Designing a minibinder against a plasmid stabilization system protein

The target is a plasmid stabilization system protein from the Terrabacteria group, or possibly one domain of it.

Target sequence: MSNWQYILLKPAERYLKRIQPKQRQRIFQELDRLLSDPTQVDFKKLEGRTGYRLRVGSYRILIEINREEYLFIITNIGSRGDIYK

Starting binder, 84 residues: MSLEEELIRLVREIASIVVNLPDDAETAVKAQRVFRKIVRTVEAMSPEKRREVREEALGIVDEAWRKSGFPERLRELLHKVLNQ

Co-folded model of the target and the binder:
Amino acid sequence: MSNWQYILLKPAERYLKRIQPKQRQRIFQELDRLLSDPTQVDFKKLEGRTGYRLRVGSYRILIEINREEYLFIITNIGSRGDIYK
Amino acid sequence: MSLEEELIRLVREIASIVVNLPDDAETAVKAQRVFRKIVRTVEAMSPEKRREVREEALGIVDEAWRKSGFPERLRELLHKVLNQ
Repeated sequence: MSNWQYILLKPAERYLKRIQPKQRQRIFQELDRLLSDPTQVDFKKLEGRTGYRLRVGSYRILIEINREEYLFIITNIGSRGDIYK
Repeated sequence: MSLEEELIRLVREIASIVVNLPDDAETAVKAQRVFRKIVRTVEAMSPEKRREVREEALGIVDEAWRKSGFPERLRELLHKVLNQ
């Protein structure tokens, strides 16, 4: 995945601005690990819907993949009780 | 169009796409396509030509970031590419 990148959509960016900087940095570190080696992160396909979920502690990160453009699209970020609203 | 002119055009293009943060996947994909073109354009340039255009290109990126909160990750990636 050397050509792969991620881009955050507006809801995900807004969520990151509201949480503590240390937790924001932790989430970015896990996203960078996803780019390097998906086997080192808690990354799974969602059941019954499109997309994937990356878990970072209590945070859930919703991800769509565009394989043609080598892109992880970060569609939303939230806590386990809030993410699917 | 020279590589330098093409690079400046592409940097302005990606800045305009993300100035209000991507609302949807289609906009994120458009930004990624332009980013990949930027990478290829820089790779085709001599180190001297890269240095000649660097200040202008970075200025466009940083101005977009200051105005809109331009995605911090993409700004960092653009800085890495433009400083090669």

The site centres on the target's strands, where hydrophobic Ile7, Leu8, Leu71 and Ile73 lie alongside Gln5, Tyr6 and Asn66. Target helices add Phe28 and the charged Lys10, Glu13, Asp32 and Glu69. Every structure and binding outcome here is computed, and none has been measured.

Each candidate makes a substitution in the best binder so far, called the incumbent. Residues belong to the binder unless identified as the target's.

Q: Ala25, in helix 2, rests against target Ile73. Is the binder predicted to bind better with Ala25Lys?

A: No, about the same. Lysine keeps that contact and also reaches target Glu64, but forms no steady salt bridge, which may be why the extra reach adds nothing. The starting design remains the incumbent.

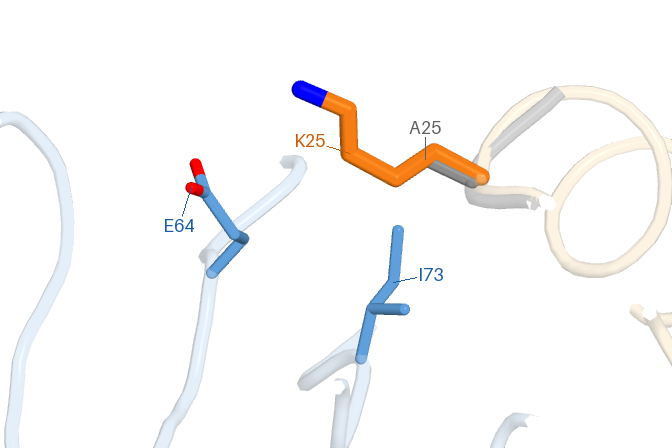
Ala25Lys beside target Glu64 and Ile73, with the old side chain gray, the new one orange and target residues blue. Here and below, any dashes link polar atoms that lie close in one sampled model; the text counts only contacts that most of the models share.

Q: Ser2 lies in a loop and has no lasting contact with the target. Does Ser2Glu leave the target bound more firmly in the model?

A: No, just as firmly. Glutamate also finds no partner, so its charge is probably too remote to matter. Ser2 stays.

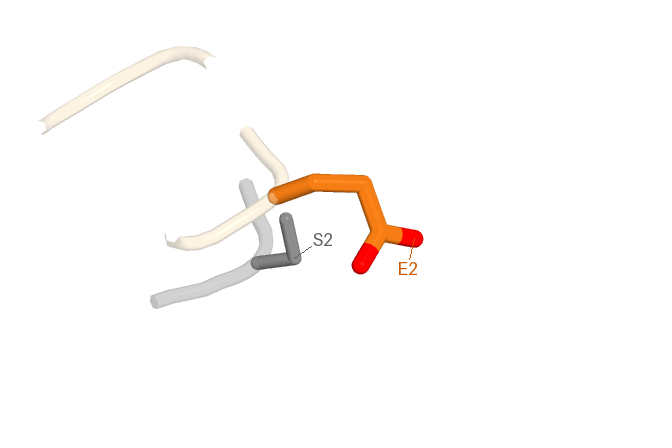
Ser2Glu, with no target residue near enough to draw.

Q: Val29, in helix 2, touches target Asn66. Does predicted binding rise after Val29Gln?

A: No, it stays flat. Glutamine touches the same residue, while Ala25 loses target Ile73. The polar neighbour seems to accept either a small hydrophobic group or an amide, and Val29 is retained.

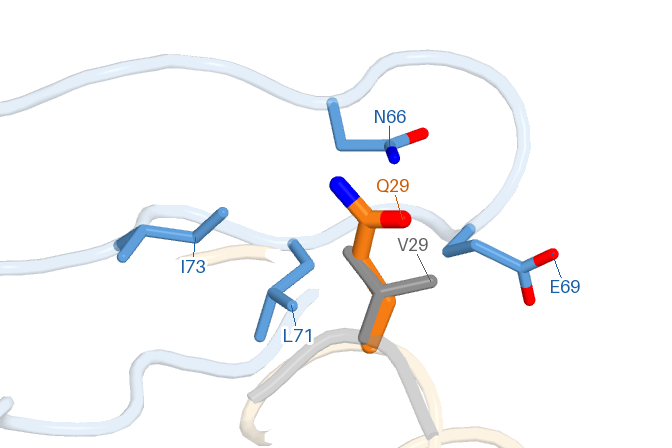
Val29Gln among target Asn66, Glu69, Leu71 and Ile73.

Q: Gln32, in helix 2, lies against target Gln5, Glu69 and Leu71 and hydrogen-bonds to the target backbone at Glu69 and Tyr70. Is Gln32Phe a predicted upgrade for binding?

A: Yes, it's an upgrade, and this candidate becomes the incumbent. Phenylalanine gives up the hydrogen bonds but keeps target Gln5 and Leu71. The binder shifts, so that Asp23 engages target Leu9 and Lys10 as Leu21 and Pro22 lose contacts. A broad ring probably covers the target's leucine and glutamine better than a flexible amide does.

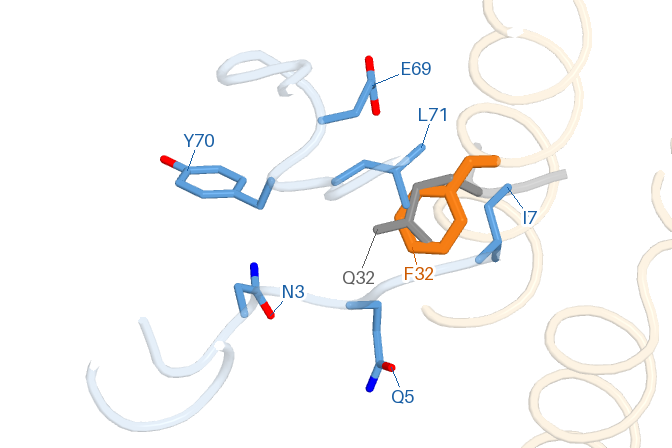
Gln32Phe with target Gln5, Ile7, Glu69, Tyr70 and Leu71.

Q: Arg36, in helix 2, now touches target Asn3 and hydrogen-bonds to the target backbone at Asn3 and Glu69. Is modelled binding better with Arg36His?

A: No, about the same. Histidine lets go of target Asn3 but bonds to and leans on target Glu69, while Phe32 gains target Ile7. These changes may offset one another. Arg36 stays.

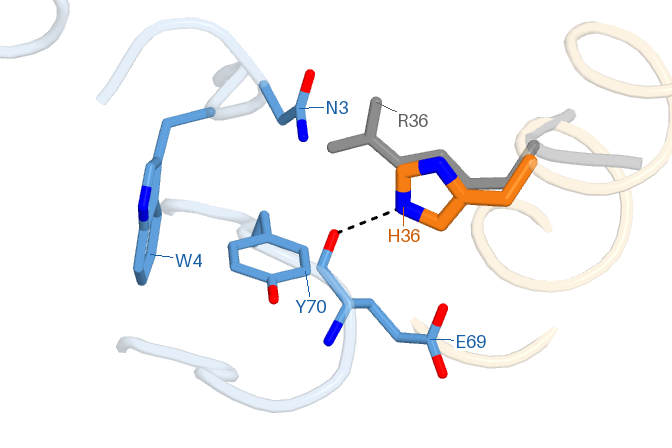
Arg36His near target Asn3, Trp4, Glu69 and Tyr70.

Q: Leu74, in helix 4, only grazes target Ile7. Is the target expected to be held more firmly with Leu74Lys?

A: No, far less firmly. Lysine merely brushes target Leu8 and Glu13, the binder repositions, and Arg36 trades its bonds to the target backbone for a salt bridge. Leucine may support the binder's own core, where a charge would be costly, and it is kept.

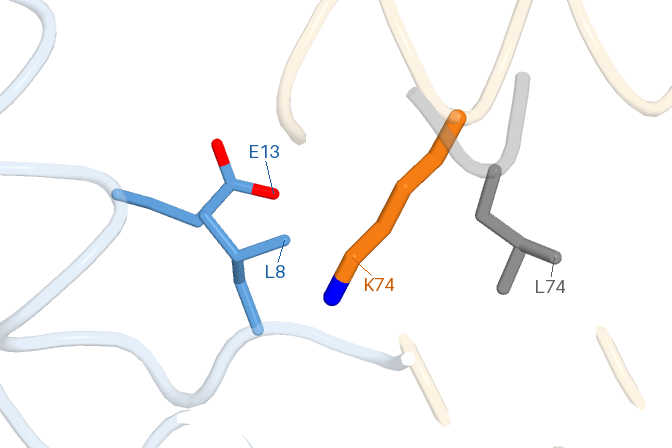
Leu74Lys near target Leu8 and Glu13, with the old binder overlaid on the new pose.

Q: Phe32 sits against target Gln5 and Leu71. Does computed binding rise after Phe32Tyr?

A: No, it stays flat. Tyrosine keeps both partners, suggesting that the ring does the work and the hydroxyl is simply tolerated. The incumbent keeps phenylalanine.

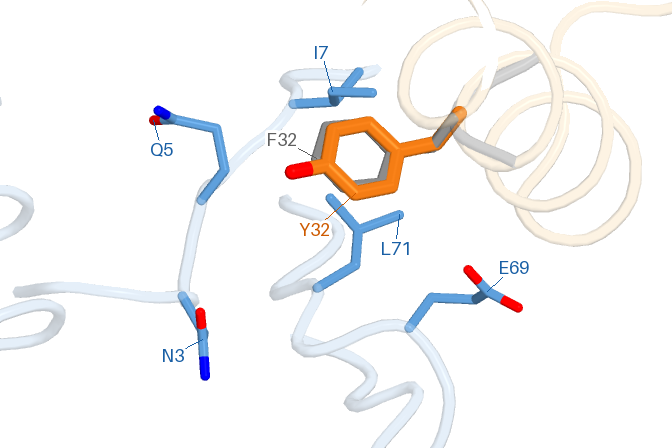
Phe32Tyr with target Gln5, Ile7, Glu69 and Leu71.

Q: Leu77, in helix 4, presses against target Gln5. Is Leu77Gln an upgrade for predicted binding?

A: No, it's a large downgrade. Glutamine makes no stable contact, and Arg73 loses both its hydrogen bond to target Gln5 and its contact with target Ile7. The nonpolar leucine, which stays, probably helps seat this helix on the target strand.

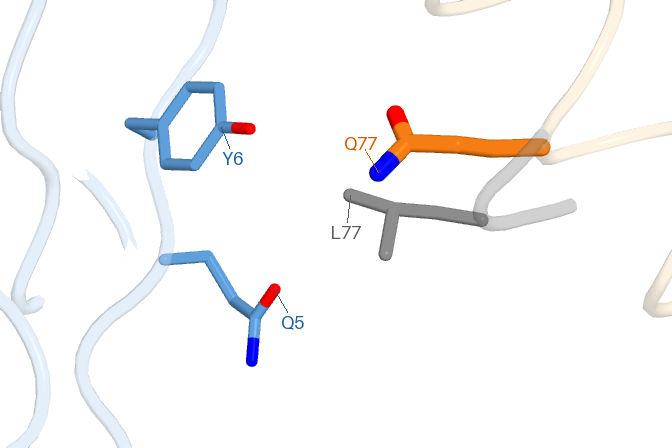
Leu77Gln beside target Gln5 and Tyr6.

Q: Arg73, in helix 4, lies along target Tyr6 and Ile7, hydrogen-bonding to target Gln5 and the backbone of target Tyr6. Is the binder predicted to bind better with Arg73Tyr?

A: No, far worse. Tyrosine touches target Tyr6, Leu8 and Phe28 and bonds to the target backbone at Leu8, but both original hydrogen bonds disappear. A rigid, neutral ring apparently cannot replace arginine's long reach and charged tip. Arg73 stays.

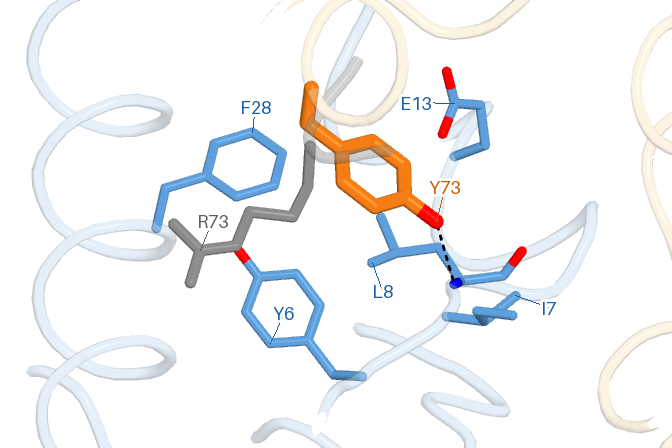
Arg73Tyr near target Tyr6, Ile7, Leu8 and Phe28, with the old binder overlaid on the new pose.

Q: The Phe32 ring spans target Gln5 and Leu71. Does Phe32Leu give a firmer modelled hold on the target?

A: No, a weaker one, so Phe32 remains. Leucine reaches only target Leu71, and Arg33 loses a salt bridge to target Glu68. Since tyrosine matches phenylalanine while glutamine and leucine trail it, aromatic size and shape seem to matter beyond hydrophobicity alone.

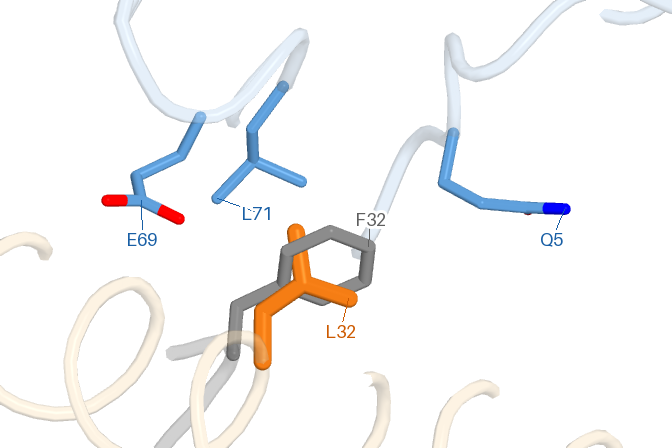
Phe32Leu with target Gln5, Glu69 and Leu71.

Q: Phe70, in the loop before helix 4, contacts target Leu8, Leu9, Lys10 and Glu13. Does predicted binding rise after Phe70Leu?

A: No, it falls. Leucine holds none of these contacts steadily, probably because it is too small to bridge that stretch of surface. The incumbent is unchanged.

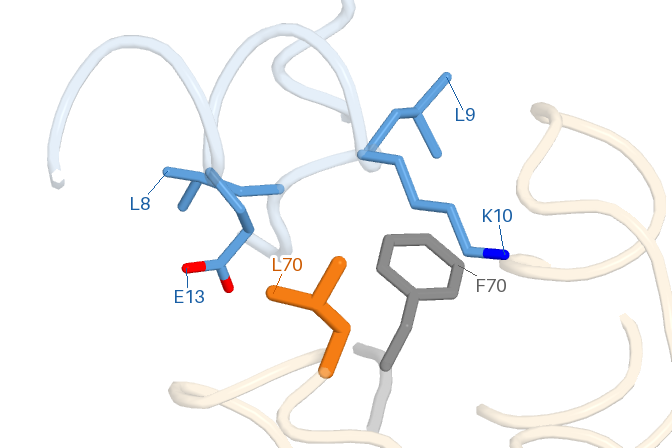
Phe70Leu beside target Leu8, Leu9, Lys10 and Glu13.

Q: Arg73 engages the target strand from Gln5 to Ile7 through packing and hydrogen bonds. Is Arg73Leu a computed upgrade for binding?

A: No, it's a large downgrade, and arginine stays. Leucine keeps only the contact with target Tyr6. Like tyrosine, it removes the positive charge and the bond to target Gln5, which suggests that packing alone is insufficient here.

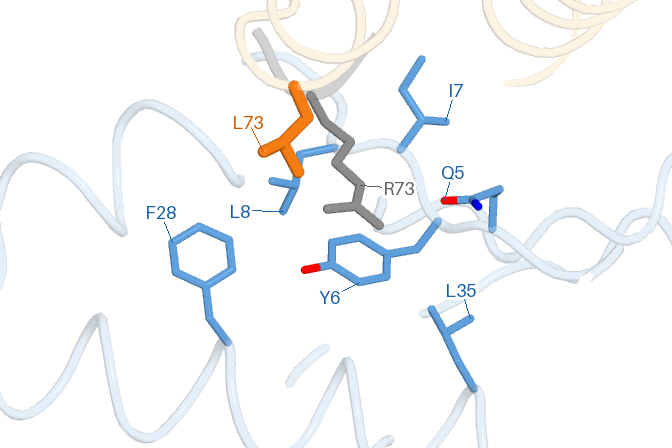
Arg73Leu among target Gln5, Tyr6, Ile7 and Phe28.

Q: Asp23, in the loop before helix 2, touches target Leu9 and Lys10 and hydrogen-bonds to the latter's backbone. Is binding expected to be better with Asp23Glu?

A: No, worse. Glutamate forms a salt bridge with target Lys10 but loses the backbone bond, while Ala28 and Arg73 both lose target Ile7. The shorter aspartate probably fits closer to the target backbone, and it is retained.

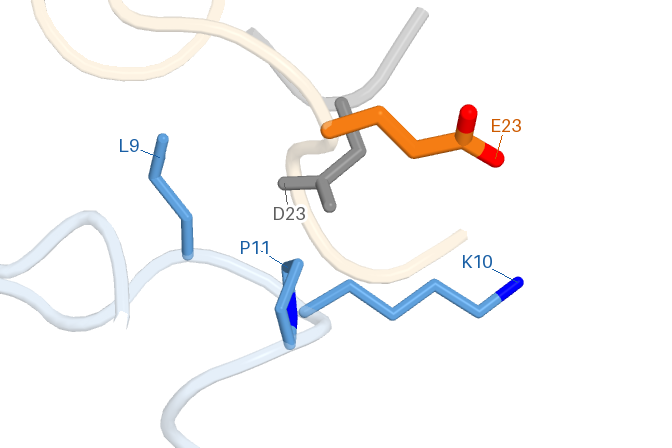
Asp23Glu next to target Leu9, Lys10 and Pro11.

Q: Glu72, at the start of helix 4, hydrogen-bonds through its backbone to target Glu13. Does Glu72Thr leave the target bound more firmly in the prediction?

A: Yes, more firmly, making this candidate the incumbent. Threonine keeps the backbone bond, adds a side-chain bond to target Glu13 and touches target Phe28. Leu21 and Pro22 regain their contacts as Asp23 withdraws. The gain plausibly reflects the added bond and packing, together with removal of a negative charge beside the target's glutamate.

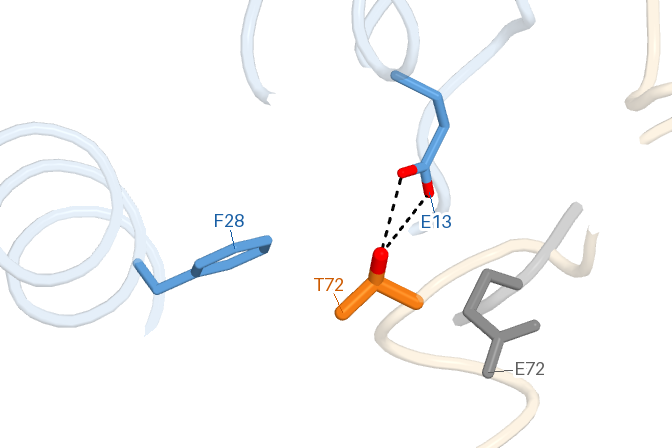
Glu72Thr with target Glu13 and Phe28.

Q: Pro71, in the loop just before helix 4, rests on target Ile7. Does modelled binding rise after Pro71Ile?

A: No, it falls sharply. Isoleucine touches the same residue, but Leu21 and Pro22 lose their hold around target Lys10. Local packing does not explain the drop; proline's rigidity may set the loop's shape. Pro71 stays.

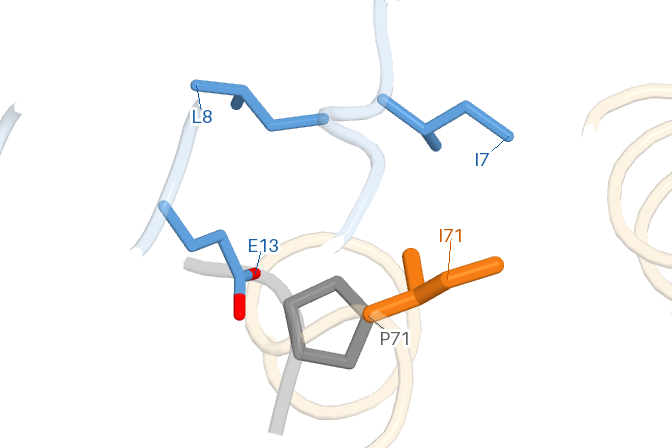
Pro71Ile near target Ile7, Leu8 and Glu13.

Q: Loop residue Pro22 lies against target Leu9 and shares a backbone-to-backbone hydrogen bond with target Lys10. Is Pro22Gln a predicted upgrade for binding?

A: No, it's a downgrade. Glutamine makes no lasting contact, and Leu21 and Pro71 lose theirs, although Asp23 returns to target Lys10. Proline, which is kept, likely holds the backbone in position for its bond.

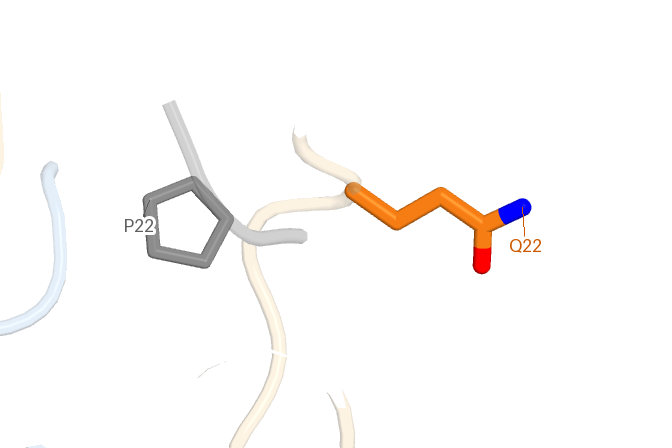
Pro22Gln, with the old binder overlaid on the new pose and no target residue near enough to draw.

Q: Phe35, in helix 2, touches target Gln5 in the starting design but has no steady target partner in the incumbent. Is computed binding better with Phe35Val?

A: No, far worse. Valine has no partner either, and the contacts do not account for the loss. The large ring may brace the binder's fold. Phe35 stays.

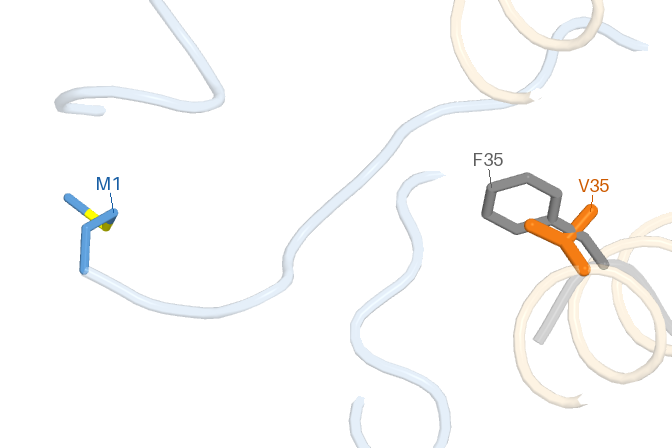
Phe35Val with target Met1.

Q: With that same ring making no regular target contact, is the target predicted to be held more firmly after Phe35Glu?

A: No, far less firmly, and the incumbent stands. Glutamate finds no target partner, the binder shifts, and Leu21 and Pro22 lose contacts. The losses with both a small hydrophobic residue and a charged one are consistent with a structural role for phenylalanine.

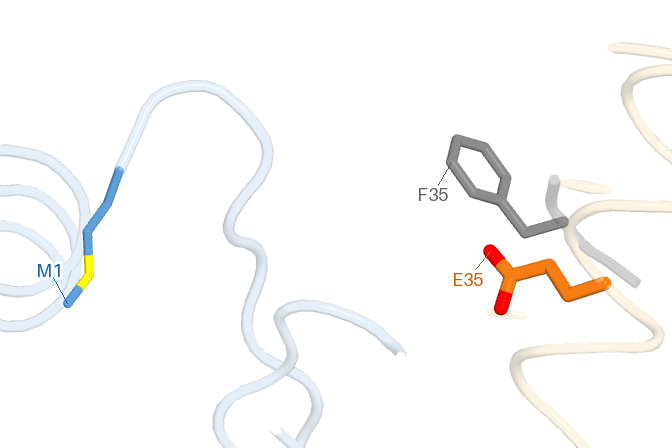
Phe35Glu with target Met1.

Q: Ala25 still sits against target Ile73. Does expected binding rise after Ala25Phe?

A: No, it falls, so alanine remains. The ring touches target Glu64 and Ile73, as lysine does, but Leu21 and Pro22 release target Lys10. Rigid bulk may displace the neighbouring loop where a flexible chain can adapt.

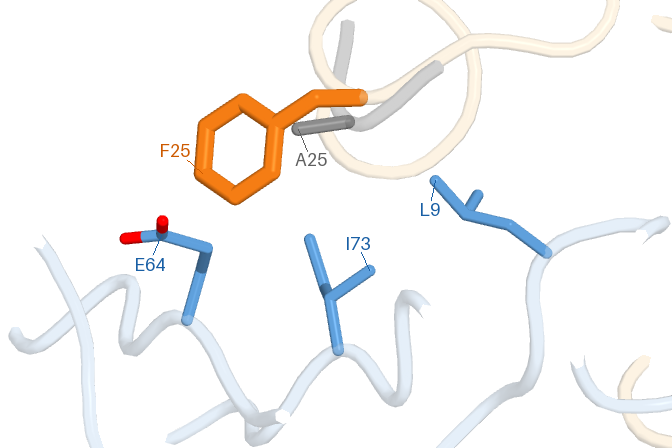
Ala25Phe near target Leu9, Glu64 and Ile73.

The best design overall carries Gln32Phe/Glu72Thr. It is predicted to bind far better than the starting binder, and its interface is modelled with confidence.

Final sequence: MSLEEELIRLVREIASIVVNLPDDAETAVKAFRVFRKIVRTVEAMSPEKRREVREEALGIVDEAWRKSGFPTRLRELLHKVLNQ

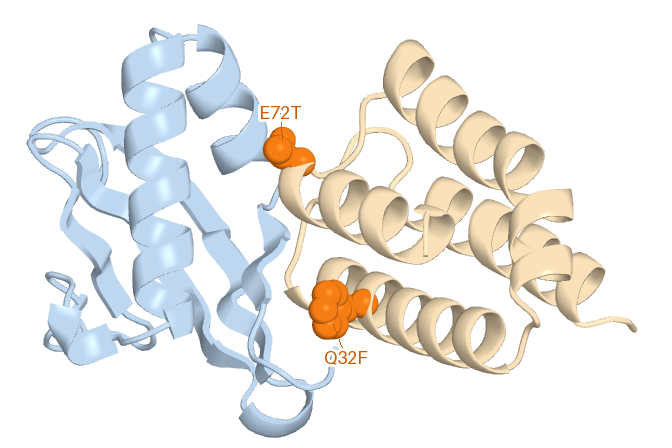
The final complex, with the target pale blue, the binder pale orange and the side chains changed by Gln32Phe/Glu72Thr as orange spheres.

Against this target, the predictions favor an aromatic ring at binder position 32, over target Gln5 and Leu71, and a small, neutral hydrogen-bonding threonine at 72, beside target Glu13 and Phe28. They favor arginine at 73, which in the final design bonds to target Gln5, touches target Tyr6 and pairs with target Asp32, supported by nonpolar leucine at 77. In the loops, they prefer prolines at 22 and 71 and, as compared before Glu72Thr, short aspartate at 23 and aromatic phenylalanine at 70.

Positions 2, 29 and 36 tolerate the alternatives tried, and 25 accepts alanine or lysine. The predictions argue against a bulky ring at 25, an acid at 72, a polar replacement at 77, and trading Arg73 for a neutral packing residue. They also favor keeping hydrophobic Phe35 and Leu74, which hardly contact the target but may hold the binding surface in shape.